Substitutions in a minibinder against an Actinokineospora YdhG-like protein

The chemical problem at this site was one of mixed surfaces. The target, a YdhG-like domain-containing protein from Actinokineospora, presented aromatic and aliphatic side chains among hydroxyl groups, lysines and arginines, spread over strands and loops. A binder covering such a surface has to shield the nonpolar parts from water without leaving polar or charged groups short of partners.

Target sequence: MIVAQEYADRHTPAEAAAVLALHEAVTAAGPDLEVAVKYGLLMYTVDGGWKHWVAGINITRKGACLRFLWGVLLDDPLGVLRAGTSTLMTWDIPIGTEIDAAQVGAYVREAIAKRDHFKANSDDIAAVAKAVNAAKQRLR

Starting minibinder, 64 residues: MRELLIKLRDKARSVGSGIDEFAKKVYEFFKKNKEKYGYEFENPEEARFFLNILKSFTDDDIVD

The predicted pose of the binder on its target:
């Protein structure tokens, strides 16, 4: 997809390879996903619903970041999702790590499957996530 | 730009139910300062959407 290539080209060659590998895995798992660059992220959604985006990719000091707006709802069998302040969780993938498309695809498909549940319950889910994360900050 | 984004994130986290009013201020700020920062939002709702994403970022997530 031309949007993903243009986004990737803003980065070093190794970072671009990671972006494109993640993009390939995401789109293979969700062929109906729409992609756009928003706020520095390569973002994915369905039905033009950018308020409830499914996944996002960007590059940080930790490497490639695959982000899920409702990451707290995902089973996370690999234990790779890092919490933020609310519902968003991030899978950090150091540059140079081989991307396992099947594992990425499983997370993406679960995120798509749980989108309607998140949309219907987002305020309650966010309130619980914020409380849990705040409690973790106090214990640290 | 990074320092600005960190300040915006921290303020967005602190305002609670005031996020809509803060989003309007952020929208106007970038509109006035487009020459300095090279960016503006289409409307306050886009600024609010941006702030909701930004609130979820750690310091290490913010680059540029």

All structures, and all verdicts on whether binding rose, fell or held, were computed rather than measured. Each mutant was made from the working design, meaning the best design so far, and compared with it.

Once F57M was introduced, the binder became a weaker one by prediction. Binder Phe57, in the loop after helix 3, had rested against target Leu41 and Arg67. With methionine there, the complex could not be modelled reliably, so there were no new contacts to read. A flat ring can lie along both a leucine and an arginine, and a flexible thioether may have been a poor replacement for that surface. Phe57 was kept.

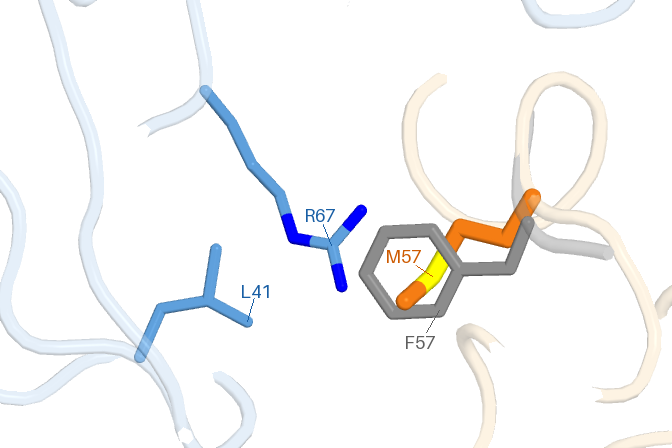
F57M beside target Leu41 and Arg67, with the old side chain in gray, the new one in orange and the target's residues in blue. Each close-up shows one of several predicted models, with close polar atoms joined by dashes; the discussion ignores those that don't recur across predictions.

Carrying E46D, the binder formed a stronger predicted interaction with the target than the working design did. Glu46, on binder helix 3, had hydrogen-bonded to target Tyr39. Aspartate, shorter by a methylene, kept a hydrogen bond and also settled against the tyrosine, which suggested that the shorter reach allowed a closer fit. In the binder's tail, Asp60 gained contact with target Arg61, including a hydrogen bond between their backbones, and Val63 met target Thr60. E46D was carried forward.

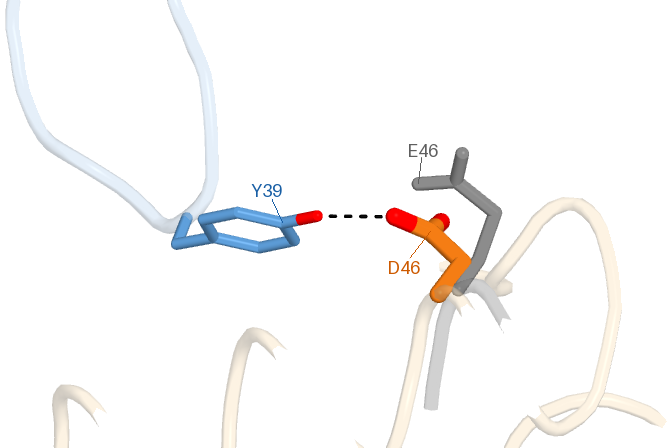
E46D beside target Tyr39.

Should F49I be adopted, the prediction ran, the target would be held more tightly. Phe49 of binder helix 3 had touched target Tyr39, Trp50, Lys51 and Trp53 in the starting design, but only Lys51 in the working design. Isoleucine reached Tyr39, Trp50 and Lys51, so a compact branched side chain seemed to fit beside these aromatics better than another ring.

Other contacts shifted too. Target Tyr39 gained a backbone hydrogen bond with binder Asp46 and a contact with the binder's own Tyr39, and binder Ile53 reached target Met43. Binder Asp60 gave up its contacts with target Arg61, while binder Asp61 no longer sat near the like charge of target Asp92. F49I joined E46D in the working design.

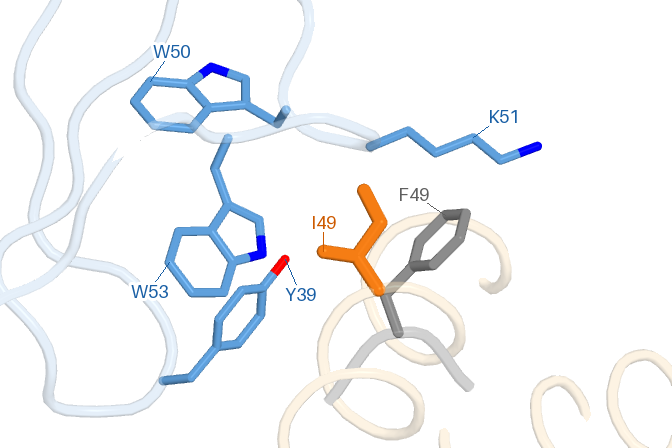
F49I among target Tyr39, Trp50, Lys51 and Trp53.

The binder with I49L was expected to bind less avidly than the working design. Leucine still lay against target Tyr39 and Trp50 but no longer against Lys51. Since leucine and isoleucine are isomers, shape was a likelier cause than size. Isoleucine branches next to the backbone, unlike leucine or phenylalanine, and this may have let it meet the aromatics and the lysine together. Ile49 stayed.

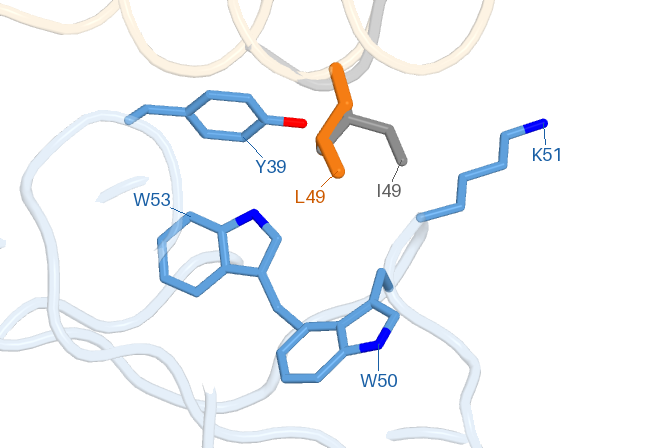
I49L among target Tyr39, Trp50, Lys51 and Trp53.

With D46V introduced, the design became a far weaker binder in the computation. Binder Asp46 had engaged target Tyr39 through close packing and hydrogen bonding, some of it involving backbone. The mutant yielded no trustworthy bound arrangement. Valine's side chain cannot form the hydrogen bond that both glutamate and aspartate had made, a plausible reason for the large loss. Asp46 was retained.

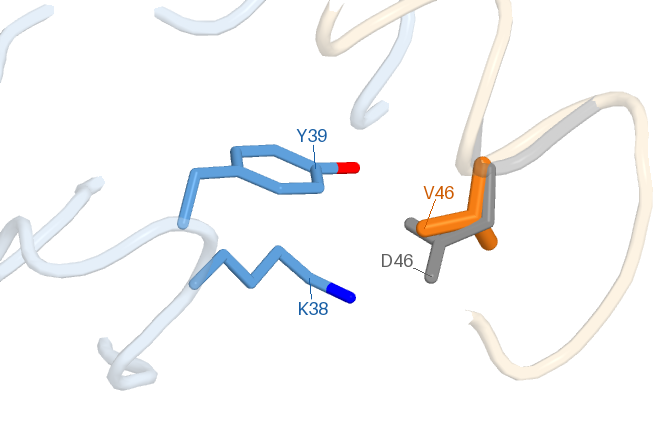
D46V, laid onto the earlier design's pose, beside target Lys38 and Tyr39.

Carrying S56T, the binder made a modelled interaction much weaker than that of the working design. Ser56, at the end of binder helix 3, had sat snugly against target Leu88, whereas threonine only grazed Gly84, Thr85 and Leu88. Binder Ile49 also lost target Trp50, and binder Asp61 no longer lay along target Arg67. Losses on both sides of the position suggested that the added methyl had no room and disturbed the seating of the binder. Serine was kept.

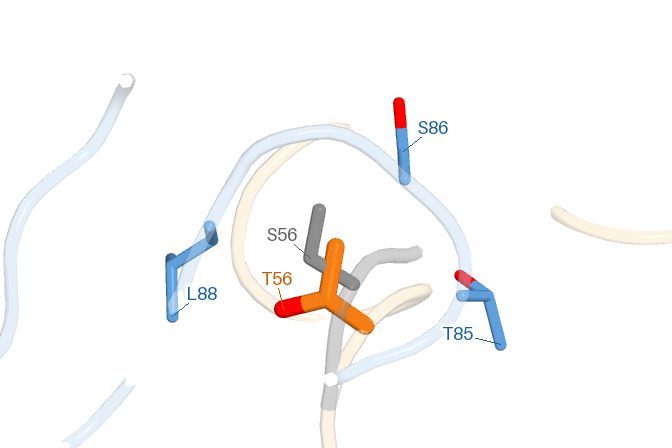
S56T beside target Thr85, Ser86 and Leu88.

Were I53F adopted, the target was predicted to be held far more weakly. Ile53 of binder helix 3 had nestled among target Tyr39, Met43 and Trp53. Phenylalanine kept Tyr39 and Trp53 and reached Leu41 and Leu88, but lost Met43, and the binder's Tyr39 parted from the target's Tyr39. The ring found new neighbours, yet was probably too bulky for the space that isoleucine had filled. The substitution was dropped.

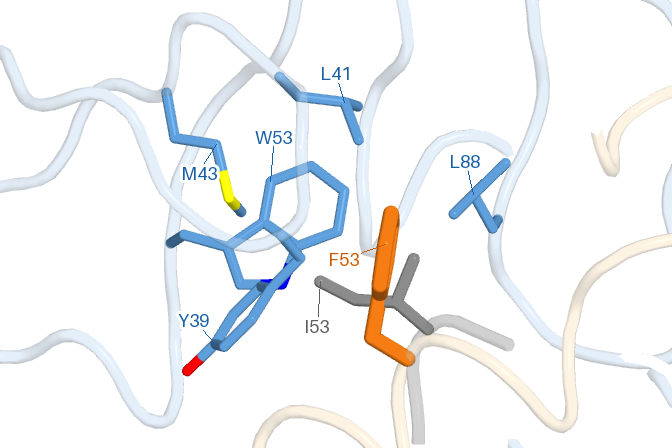
I53F among target Tyr39, Leu41, Met43, Trp53 and Leu88.

The binder with K55H was computed to bind more avidly than the working design. Lys55, on binder helix 3, had made a backbone hydrogen bond to target Thr85 while holding its positive charge near target Lys130. Histidine preserved the backbone bond, added further hydrogen bonding to Thr85 and rested against it. Binder Ser56 also gained a hydrogen bond to Thr85, although binder Asp60 lost a salt bridge with target Lys62. A mostly neutral imidazole could have helped both by easing repulsion and by partnering the threonine, and this mutant did not separate the two. K55H was carried forward with E46D/F49I.

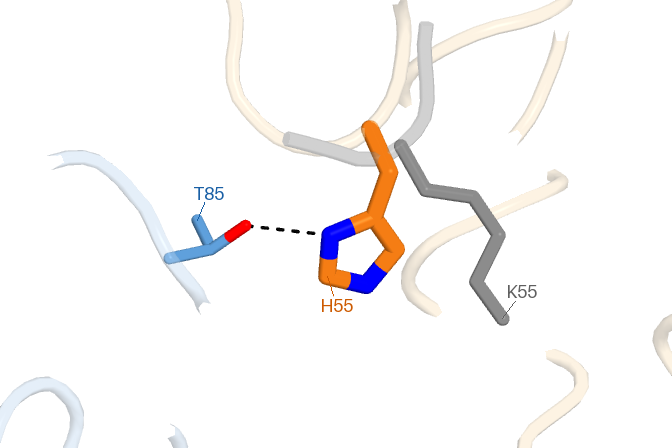
K55H beside target Thr85.

Once D61E was in place, predicted binding became far weaker. Asp61, in the binder's tail, had lain against target Arg67 and formed salt bridges with Arg67 and Arg82, with target Asp92 again nearby. Glutamate kept the salt bridges and the proximity to Asp92, but leaned on target Thr60 and Lys62 instead of Arg67, and binder Val63 lost its contact with Thr60. The charge was unchanged, so the extra length had presumably pushed the tail into a poorer position. Asp61 stayed.

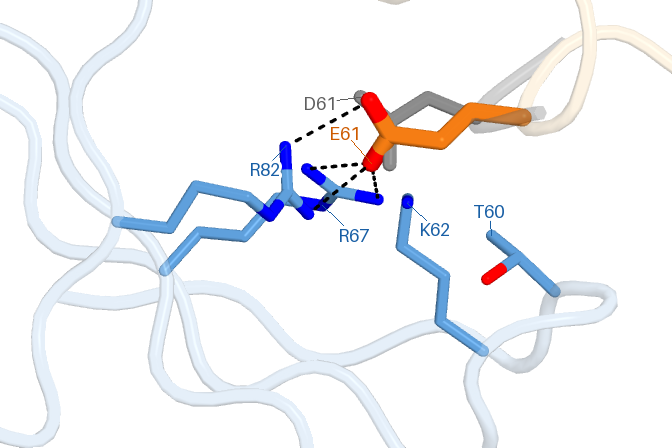
D61E among target Thr60, Lys62, Arg67 and Arg82.

Carrying I53F, this time alongside His55, the binder formed a far weaker predicted interaction than the working design. Phenylalanine again touched target Tyr39 and Trp53 and traded Met43 for Leu41. Binder His55 no longer rested against target Thr85, nor binder Ser56 against target Leu88. The secondary losses differed between the two backgrounds, but the loss of Met43 was common to both, which supported a poor fit of the ring itself. Ile53 was kept.

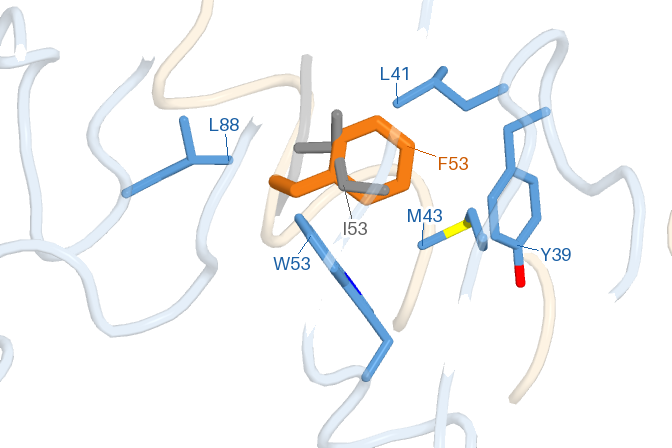
I53F among target Tyr39, Leu41, Met43, Trp53 and Leu88.

If F50L were adopted, the target would be held more weakly, according to the model. Phe50 of binder helix 3 had lain against target Tyr39, and leucine did likewise, so the contacts alone did not explain the result. An aromatic ring may simply have offered the tyrosine a broader or better-matched surface. Phe50 remained.

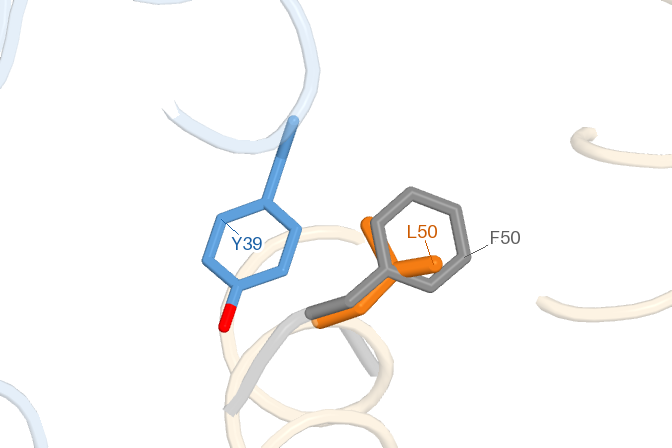
F50L beside target Tyr39.

The binder with I53S was expected to bind far less avidly than the working design. Binder Ile53 had supplied a nonpolar surface to target Tyr39, Met43 and Trp53, and with serine no dependable placement of the binder emerged. A small hydroxyl side chain would probably leave that hydrophobic space underfilled. Taken with the phenylalanine mutants, this pointed to a need for a nonpolar residue of intermediate size, and isoleucine stayed.

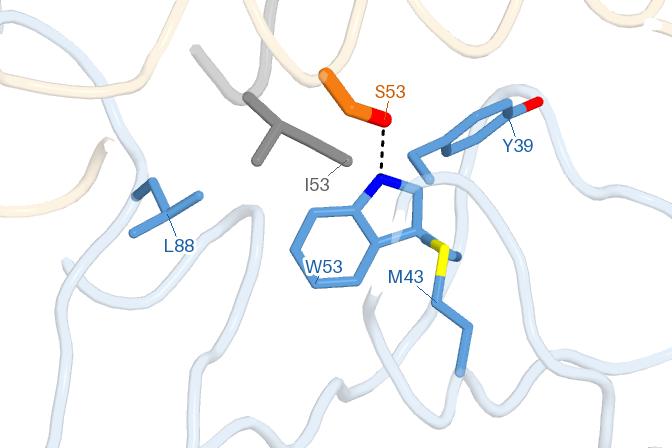
I53S among target Tyr39, Met43, Trp53 and Leu88.

After E45Y was introduced, the design became a weaker predicted binder. Glu45, on binder helix 3, had only brushed target Lys51, whereas tyrosine made firm contact with it. The added contact did not account for the decline. One possibility was that a negative charge near the lysine, even without a salt bridge, had been worth more than the packing of a ring. Glu45 was retained.

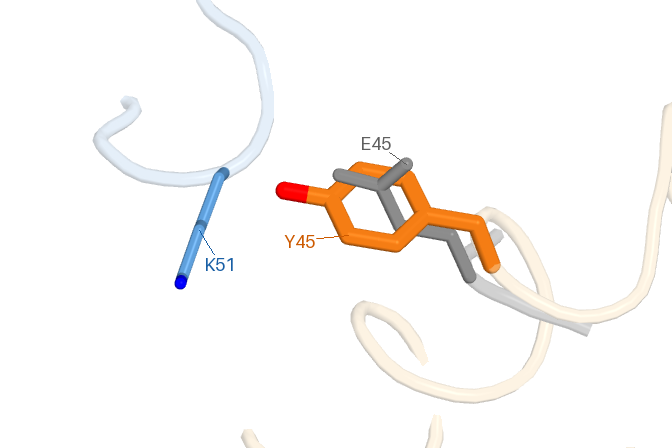
E45Y beside target Lys51.

Carrying Y39I, the binder had a weaker computed interaction with the target than the working design had. The binder's Tyr39, in a loop ahead of helix 3, had been in glancing contact with the target's Tyr39, and isoleucine made no lasting contact with the target. That light touch may have mattered, or the tyrosine may have helped to shape its own loop. The substitution was not kept.

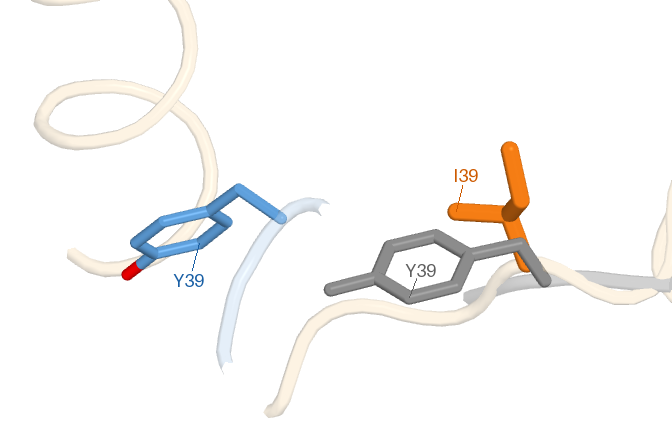
The binder's Y39I substitution beside target Tyr39.

Should V15N be adopted, a weaker hold on the target was predicted. Neither valine nor asparagine at this position in binder helix 1 touched the target consistently. Binder Asp60 regained its contact and backbone hydrogen bond with target Arg61, so the interface offered no explanation. Asparagine is polar and a poor helix former, and may have unsettled the binder's own fold. Val15 stayed.

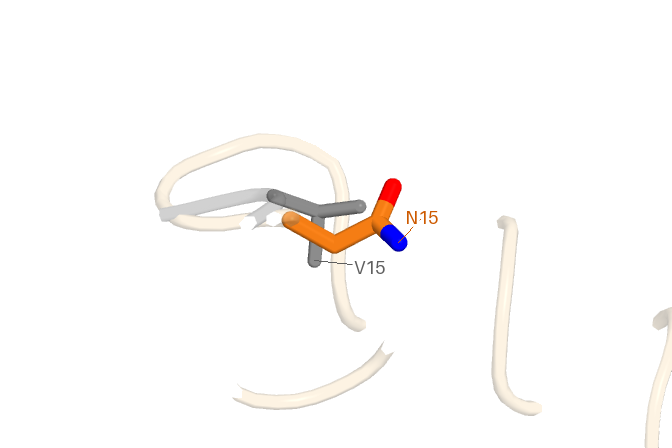
V15N, with no target residue close enough to be drawn.

The binder with V63Q was predicted to bind less avidly than the working design. Val63, near the binder's C terminus, had rested on target Thr60, and so did glutamine, leaving the difference unexplained by contacts. A longer polar side chain might have cost more to immobilize and strip of water, with no new hydrogen bond in return. Valine was kept.

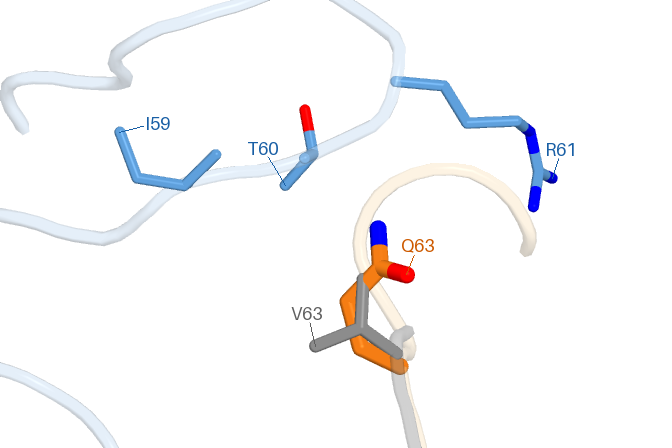
V63Q beside target Ile59, Thr60 and Arg61.

The best design overall was E46D/F49I/K55H. It was predicted to bind far better than the starting design, and its interface was modelled with confidence.

Final sequence: MRELLIKLRDKARSVGSGIDEFAKKVYEFFKKNKEKYGYEFENPEDARIFLNILHSFTDDDIVD

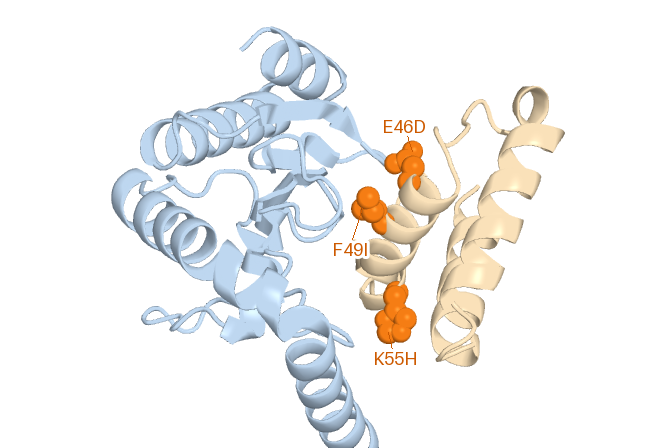
The whole final complex, with the target in pale blue, the binder in pale orange and the side chains changed by E46D/F49I/K55H as orange spheres.

The predictions favored a binder whose helix 3 gathered closely around target Tyr39, with binder Phe41 contributing from the preceding loop. On the binder, this meant a short hydrogen-bonding carboxylate at 46, an aromatic ring at 50, and isoleucines at 49 and 53, the first also reaching target Trp50 and Lys51 and the second Met43 and Trp53. At the end of the helix, they favored a histidine at 55 and a small serine at 56, both hydrogen-bonded to target Thr85. Beyond it, they preferred a ring at 57 against target Arg67, a short acid at 61 paired with target Arg67 and Arg82, and a small nonpolar residue at 63 against target Thr60.

The changes most to avoid, by these predictions, were added bulk at binder positions 53 and 56, a longer acid at 61, a small polar residue at 53 and a nonpolar one at 46. Lesser penalties argued for keeping the binder's Val15, Tyr39 and Glu45, although they touched the target little or not at all. Side-chain length and branching mattered throughout, and a single added methyl or methylene was enough to lower predicted binding sharply.